The starting design was a nanobody set against a mostly helical site on a putative transcriptional regulator from Terriglobus, with its CDR3 loop making most of the contacts.

Target: MSKKKDKPEKPAATTIAEDAAAMHAISRALADPRRVEVLRMIACSESTSCMDLRTAMTMNPATLSHHMKQLETAGLIETRRDGKLVRATLRKKTWKSYLAHLKSFAA

Starting nanobody: QVQLVESGGGLVQAGGSLKVSCAASGRTSNINLMAWFRQAPGKEREFVSGILRSGRALYADSVKGRFTISRDNTKNTVSLQMDSLKPEDTAVYYCAAGYGPFLSSLREEFMDYWGQGTQVTVSS

Folding the sequences together gives this model.
Amino acid sequence: MSKKKDKPEKPAATTIAEDAAAMHAISRALADPRRVEVLRMIACSESTSCMDLRTAMTMNPATLSHHMKQLETAGLIETRRDGKLVRATLRKKTWKSYLAHLKSFAA
Amino acid sequence: QVQLVESGGGLVQAGGSLKVSCAASGRTSNINLMAWFRQAPGKEREFVSGILRSGRALYADSVKGRFTISRDNTKNTVSLQMDSLKPEDTAVYYCAAGYGPFLSSLREEFMDYWGQGTQVTVSS
Repeated sequence: MSKKKDKPEKPAATTIAEDAAAMHAISRALADPRRVEVLRMIACSESTSCMDLRTAMTMNPATLSHHMKQLETAGLIETRRDGKLVRATLRKKTWKSYLAHLKSFAA
Repeated sequence: QVQLVESGGGLVQAGGSLKVSCAASGRTSNINLMAWFRQAPGKEREFVSGILRSGRALYADSVKGRFTISRDNTKNTVSLQMDSLKPEDTAVYYCAAGYGPFLSSLREEFMDYWGQGTQVTVSS
């Protein structure tokens, strides 16, 4: 079985299924327009606090916390505590890998 | 915020064996991808082997059957056992790690963190 040194030649059936499930999980997280808006605001800045998001979106804390958790579980953002604030940043390489995966459908 | 430290490199005779290891420290809880790349003098860095948190592993064709990757999710380490070594395996071996969820993300452009590398030299 030969192929280019730095890429697998062809994914096994299990590999295809595993990547499809991961892709579906991200797609499901993006299926809520309010959650996409939260993601957009996080992506527009280097780091965004929950307070800034609540103010900008007029969103109660419990609803925002739910959306943040869904994005974090899907691997799209990283959160951390900064004093009394929870801050979020986009995981850019995860985002880029999701887009590359989708692009491969039409390549 | 994640630091990768390789160890275990050195000089070995052709046909011999060597094990390289990589320890990840810092905020490692969401690291899914761990991989080894290598760069020989005058060549581009190339994929050698990678492994997901699930234990799924991939190998470059040039090392299949000779190299075995393993991962300890509790210690946040990845190891590469290299058997039947050839002079063409001589390179700096780099540990890399990433957050990406896909097996197809075991590629240089999707790695979030890189180690400093460890030299492996195979003499004839």

Numbering runs sequentially along each chain, not by an antibody scheme. Every structure and binding effect described here was computed, and none was measured.

In CDR3, F102 lay among target D19, A22, M23, I26, S97, Y98 and H101, while L103 and S104 hydrogen-bonded to target D19. Salt bridges joined CDR1's R27 to target E78 and CDR2's R56 to target E18. Each candidate was built on the incumbent, the best design so far, and compared with it.

The first candidate paired F102Y, at that many-sided contact, with E109Y, at a CDR3 residue that grazed target K93. Computed binding went down sharply, and no reliable pose emerged. Tyrosine's hydroxyl may have been hard to accommodate, though the two mutations cannot be separated.

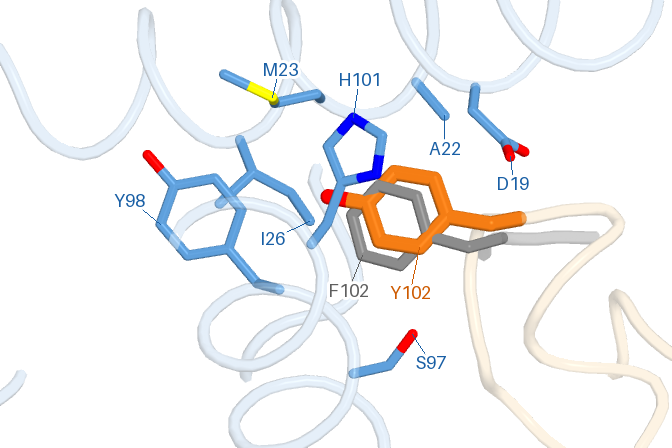
F102Y beside target A22, M23, I26 and Y98, with the old side chain gray, the new one orange and target residues blue. These views use one predicted model apiece and draw its polar contacts as dashes; a bond that most other predictions lack is treated as absent in the text.

Next came L58E, Y99Q, F102Y and L103T. L58 had no lasting contact, Y99 rested on target R91, and L103 on target T15. Predicted affinity fell steeply, with the placement uncertain. Besides altering F102, the set traded two bulky contacts for polar side chains, plausibly weakening the packing.

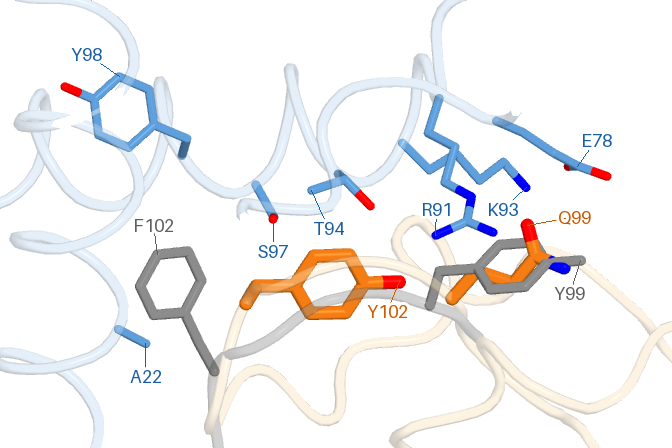
F102Y and Y99Q, overlaid on the earlier pose, with target A22, R91 and Y98.

In CDR2, L52H changed a residue without a steady partner, and R56H replaced the salt bridge to target E18. Computed binding went up, and this became the incumbent. H56 hydrogen-bonded to E18 and packed against it and target T14, while H52 brushed E18. A compact hydrogen-bond donor could apparently stand in for the long, charged arginine.

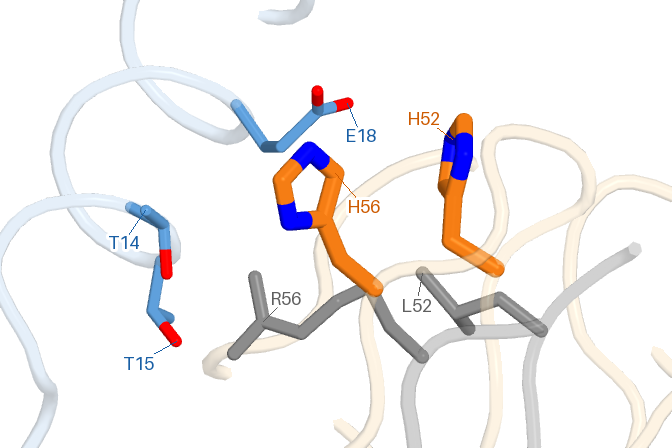
R56H and L52H with target T14, T15 and E18.

N30S, H56S and G100N followed. N30 now only skimmed target R91, H56 held target T14 and E18, and G100 lightly met target T94. Predicted affinity rose, and all three were kept. S56 preserved the E18 hydrogen bond, N100 bonded to target S97 and the backbone of target K93, and S104 gained a bond to target H101. The added polar links probably helped.

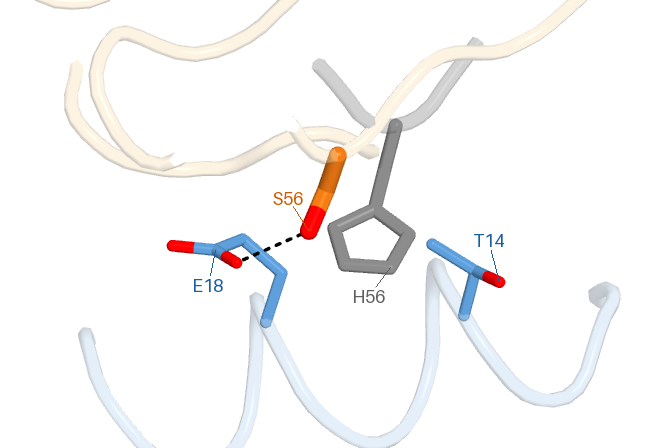
H56S with target T14 and E18.

Another candidate combined S29F and R107K, both without steady contacts, with H52L and D112E. By now H52 hydrogen-bonded to target E18, and D112 formed a salt bridge with target K93. It was inferior by the score. Neither L52 nor E112 held its partner, and M111 lost its backbone bond to K93. Leucine's side chain cannot hydrogen-bond, which may explain part of the drop.

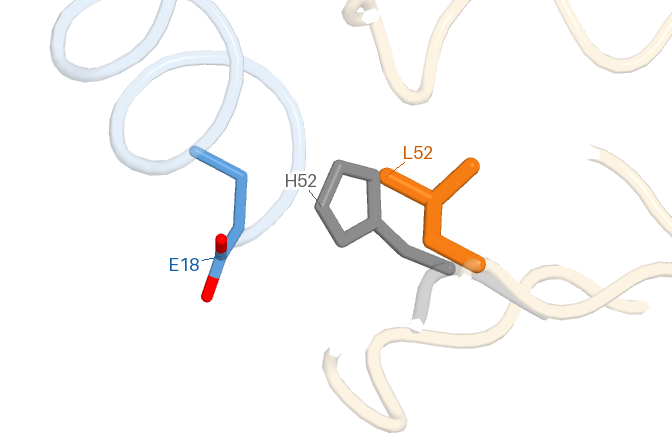
H52L with target E18.

I31L and L33T then altered CDR1 residues with no steady contact, L58K one that grazed target T15, and S105Q one that hydrogen-bonded to target S97. The set was predicted to be beneficial and became the incumbent. In a shifted pose, Q105 reached target A100 and H101, and N100 and F110 packed on S97, although N100 lost its K93 bond. Glutamine's reach may have helped, but the other mutations could have acted indirectly.

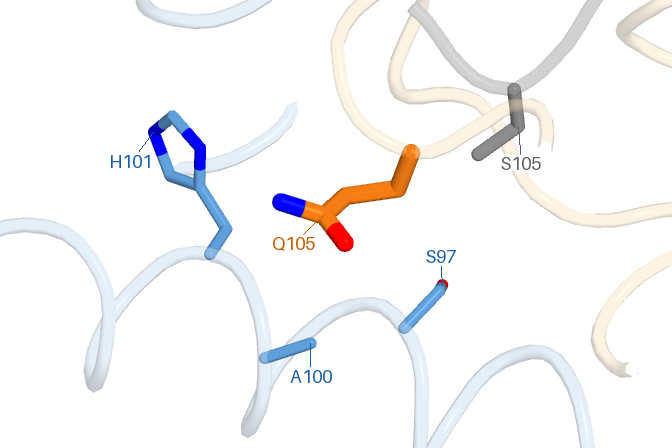
S105Q with target S97, A100 and H101.

F102S and S104N changed the central ring and the serine bonded to target D19 and H101, while R107D changed a residue skimming target A100. Computed binding went far down, leaving no dependable pose. Serine at 102 would likely leave the ring's space largely empty.

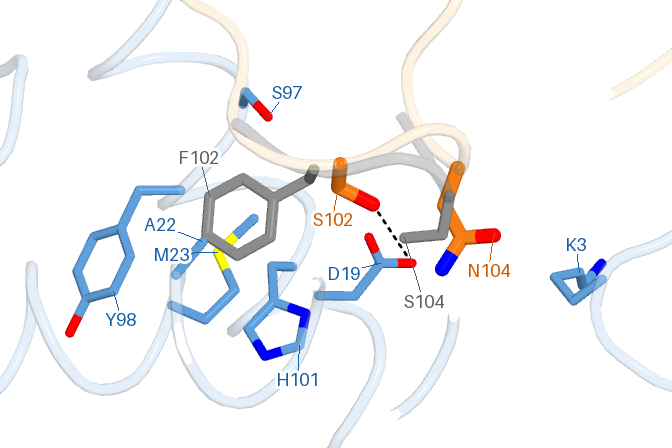
F102S and S104N with target D19, A22, M23 and H101.

F102R came with S30N, at a glancing contact with target R91, and S54N, at a CDR2 hydrogen bond to target E18. This was predicted to be strongly deleterious, and the complex could not be modelled with confidence. Despite target D19 nearby, a charge probably sat poorly among A22, M23 and I26.

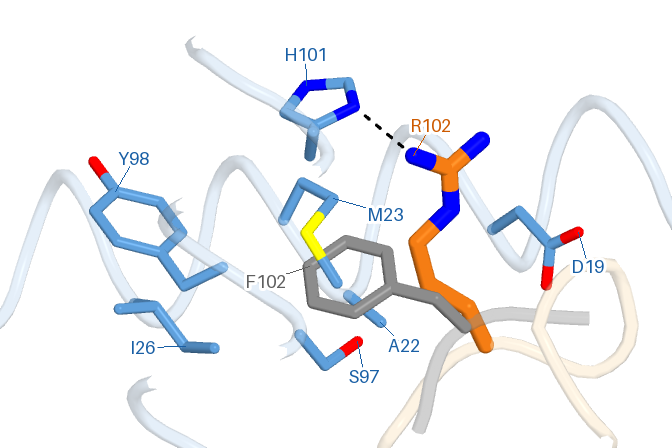
F102R with target D19, A22, M23 and I26.

S54A, F102L, S104T and D112L changed the central ring along with contacts to target E18, D19, H101 and K93. Predicted affinity fell heavily, and no trustworthy pose remained. Losing a hydroxyl, a ring and a charge together left the cause unresolved.

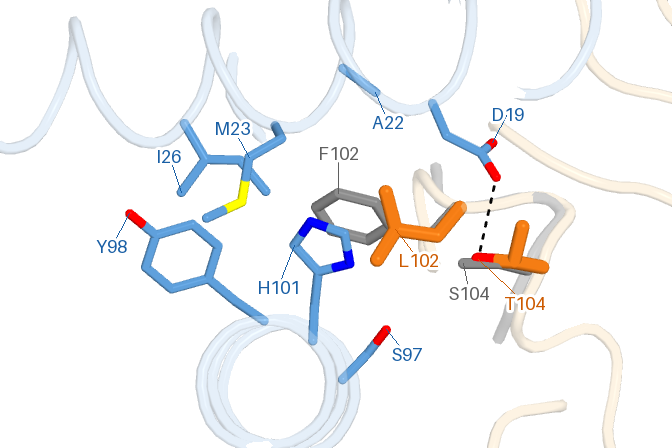
F102L and S104T with target D19, M23, I26 and H101.

F102L appeared again with H52A and Q105S, at residues contacting target E18 and target A100 and H101, respectively. The candidate was far inferior by the score. L102 kept much of the ring's packing but missed target I26 and Y98, A52 could not hydrogen-bond to E18, and S105 only brushed target S97. All three side chains had shrunk, suggesting an underfilled interface.

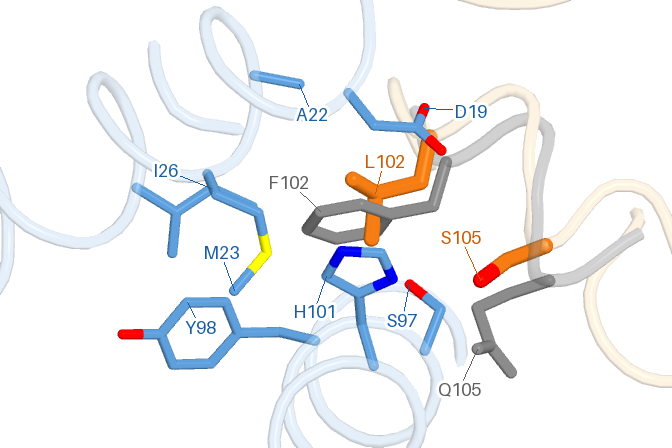
F102L and Q105S with target I26, S97, Y98 and H101.

S30E and Y99E put acids where the nanobody grazed or packed on target R91. They came with F102Y at the central contact and L103G, which removed a side chain lying on target T15 and E18. Computed binding went down greatly, with no credible pose. Any attraction to R91 seemingly could not offset the other changes.

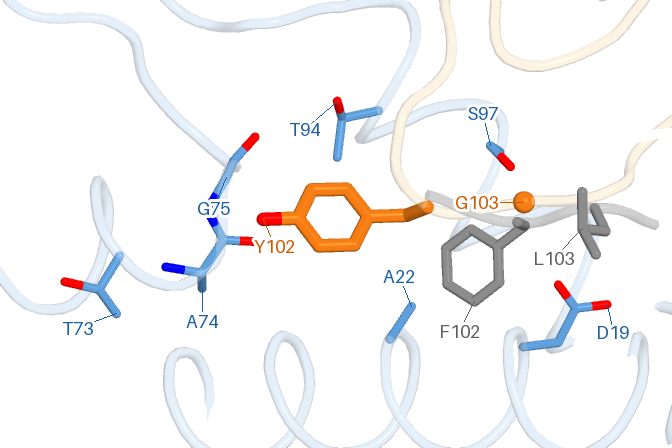
F102Y and L103G with target D19, A22, T94 and S97.

H52A and S56R replaced two hydrogen-bond partners of target E18. Alongside them, A57T changed a light contact with target T14 and T15, and M111I a residue whose backbone bonded to target K93. Predicted affinity fell a long way. The pose moved, R56 merely grazed the target, and the bonds from positions 52, 54, 56 and 111 vanished. K58 gained a salt bridge to E18, apparently a poor substitute for that network.

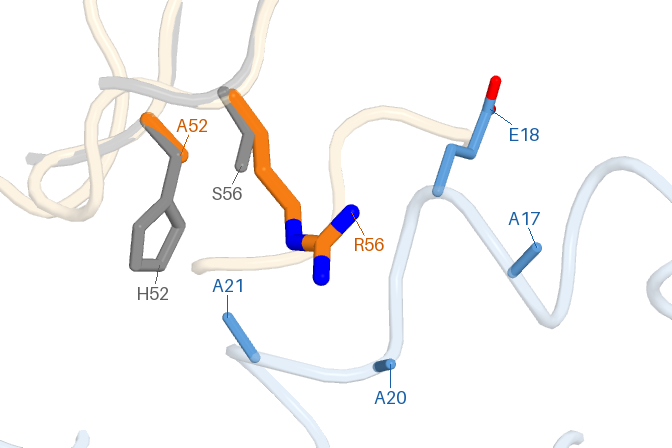
S56R and H52A with target A17, E18, A20 and A21, the old binder overlaid on the new pose.

S56R, at the target E18 contact, was then paired with just F102Y at the central one. The pair was predicted to be severely deleterious and gave no reliable pose. The starting design had accommodated R56, which casts suspicion on tyrosine, although CDR2 had changed since.

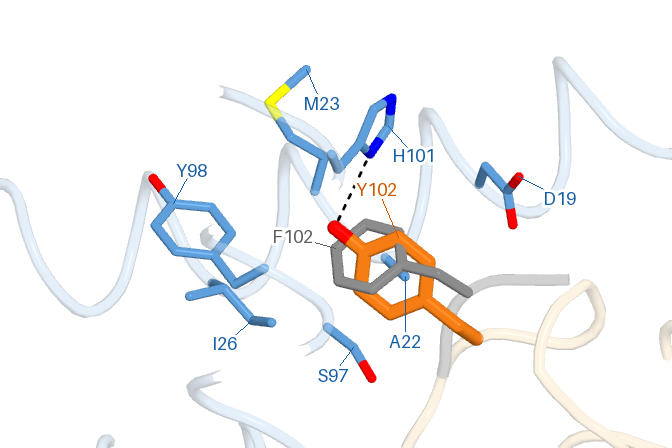
F102Y with target A22, M23, I26 and Y98.

P101G, S104I, E109D and M111F all lay in CDR3. P101 packed on target A22, S104 bonded to target D19 and H101, E109 skimmed target K93, and M111's backbone bonded to it. Computed binding went down steeply, with the pose unresolved. Glycine may have loosened the loop, while isoleucine offered no hydroxyl.

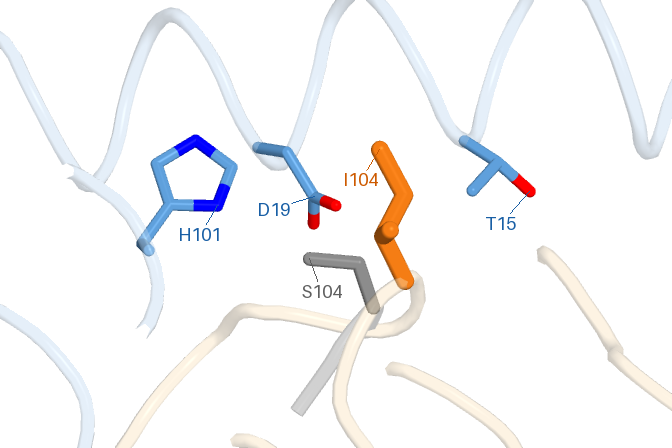
S104I with target T15, D19 and H101.

S30N, N100Q, P101G and Q105S changed residues touching target R91, S97, A22, and A100 and H101, respectively. The result was much inferior by the score. The nanobody shifted, bringing CDR1 to target E72 and T73, while H52 and S54 lost their bonds to target E18. Q100 packed on target T94 without the S97 bond, and G101 and S105 made little contact. CDR3 may have helped hold CDR2 in register.

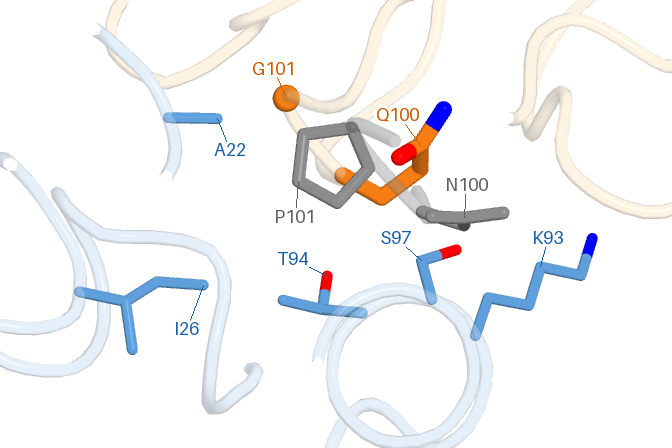
P101G and N100Q with target A22, T94 and S97.

F102W enlarged the central ring, accompanied by S30G and Y99H, both at contacts with target R91, and S54G, at a bond to target E18. Predicted affinity fell markedly. W102 retained every neighbor and added target T94, but the pose shifted, and positions 52, 54, 100 and 104 each lost a hydrogen bond. The larger ring may have displaced the surrounding polar contacts.

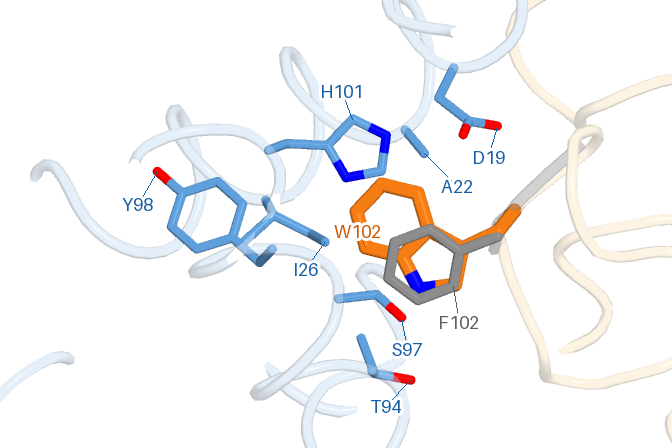
F102W with target I26, T94, Y98 and H101, the old binder overlaid on the new pose.

Y99F, L103T, S104E and D112H altered contacts with target R91, T15 and E18, D19 and H101, and K93, respectively. They were predicted to be highly deleterious, and no convincing pose formed. Glutamate at 104 would plausibly repel target D19.

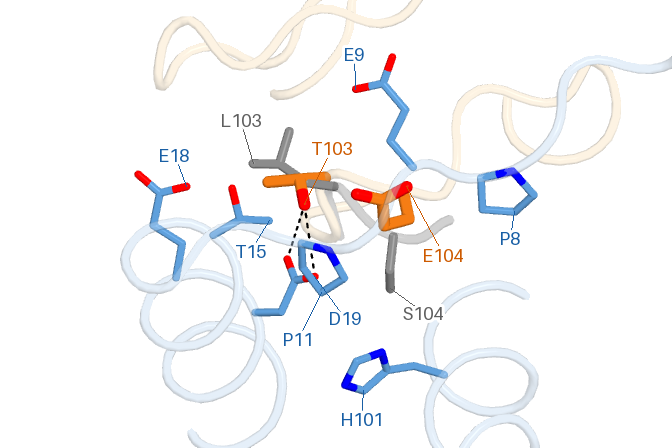
L103T and S104E with target T15, E18, D19 and H101.

S104E, again at the target D19 contact, was also combined with R107Q, F110W and D112I. R107 brushed target A100, F110 lay on target K96, S97 and A100, and D112 on target K93. Computed binding went far down, without a dependable pose. The same repulsion may have applied, perhaps with crowding from tryptophan.

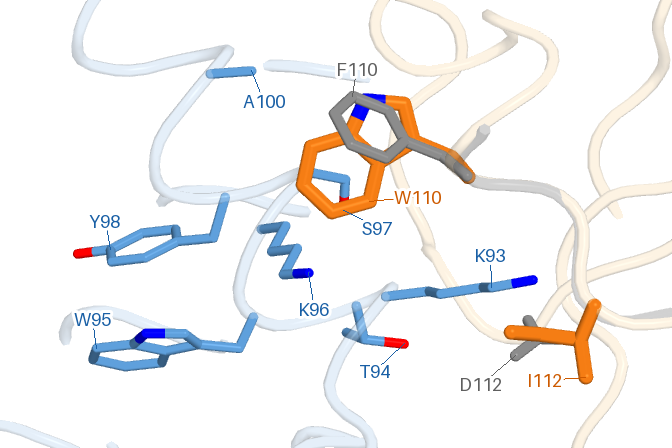
F110W and D112I, overlaid on the earlier pose, with target K93, K96, S97 and A100.

The best design overall was the sixth candidate, carrying N30S, I31L, L33T, L52H, R56S, L58K, G100N and S105Q. It was far superior to the start by the score, with a confidently modelled interface.

Final nanobody: QVQLVESGGGLVQAGGSLKVSCAASGRTSSLNTMAWFRQAPGKEREFVSGIHRSGSAKYADSVKGRFTISRDNTKNTVSLQMDSLKPEDTAVYYCAAGYNPFLSQLREEFMDYWGQGTQVTVSS

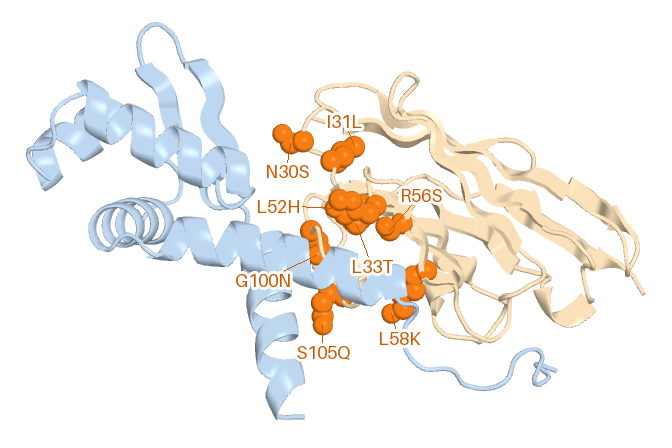
The final complex, target pale blue and binder pale orange, with side chains that differ from the start as orange spheres.

For this target, the predictions favored phenylalanine at nanobody position 102, between the target helices bearing A22, M23 and I26 and Y98 and H101. Around it they favored proline at 101, leucine at 103, and a small hydroxyl at 104 for target D19. Target E18 was best met by compact hydrogen-bond donors, H52, S54 and S56. Along target K93 to H101, the favored design used N100 for hydrogen bonding, Q105 and F110 for packing, and M111 and D112 at K93. At the edges, Y99 lay on target R91, and the untested R27 and K64 paired with target E78 and E9.

The predictions argued against replacing F102, placing an acid or a bulkier side chain at 104, swapping P101 for glycine, and stripping the donors around target E18. Because mutations always came in groups, these preferences are inferences from recurring patterns, the most often repeated being that at F102.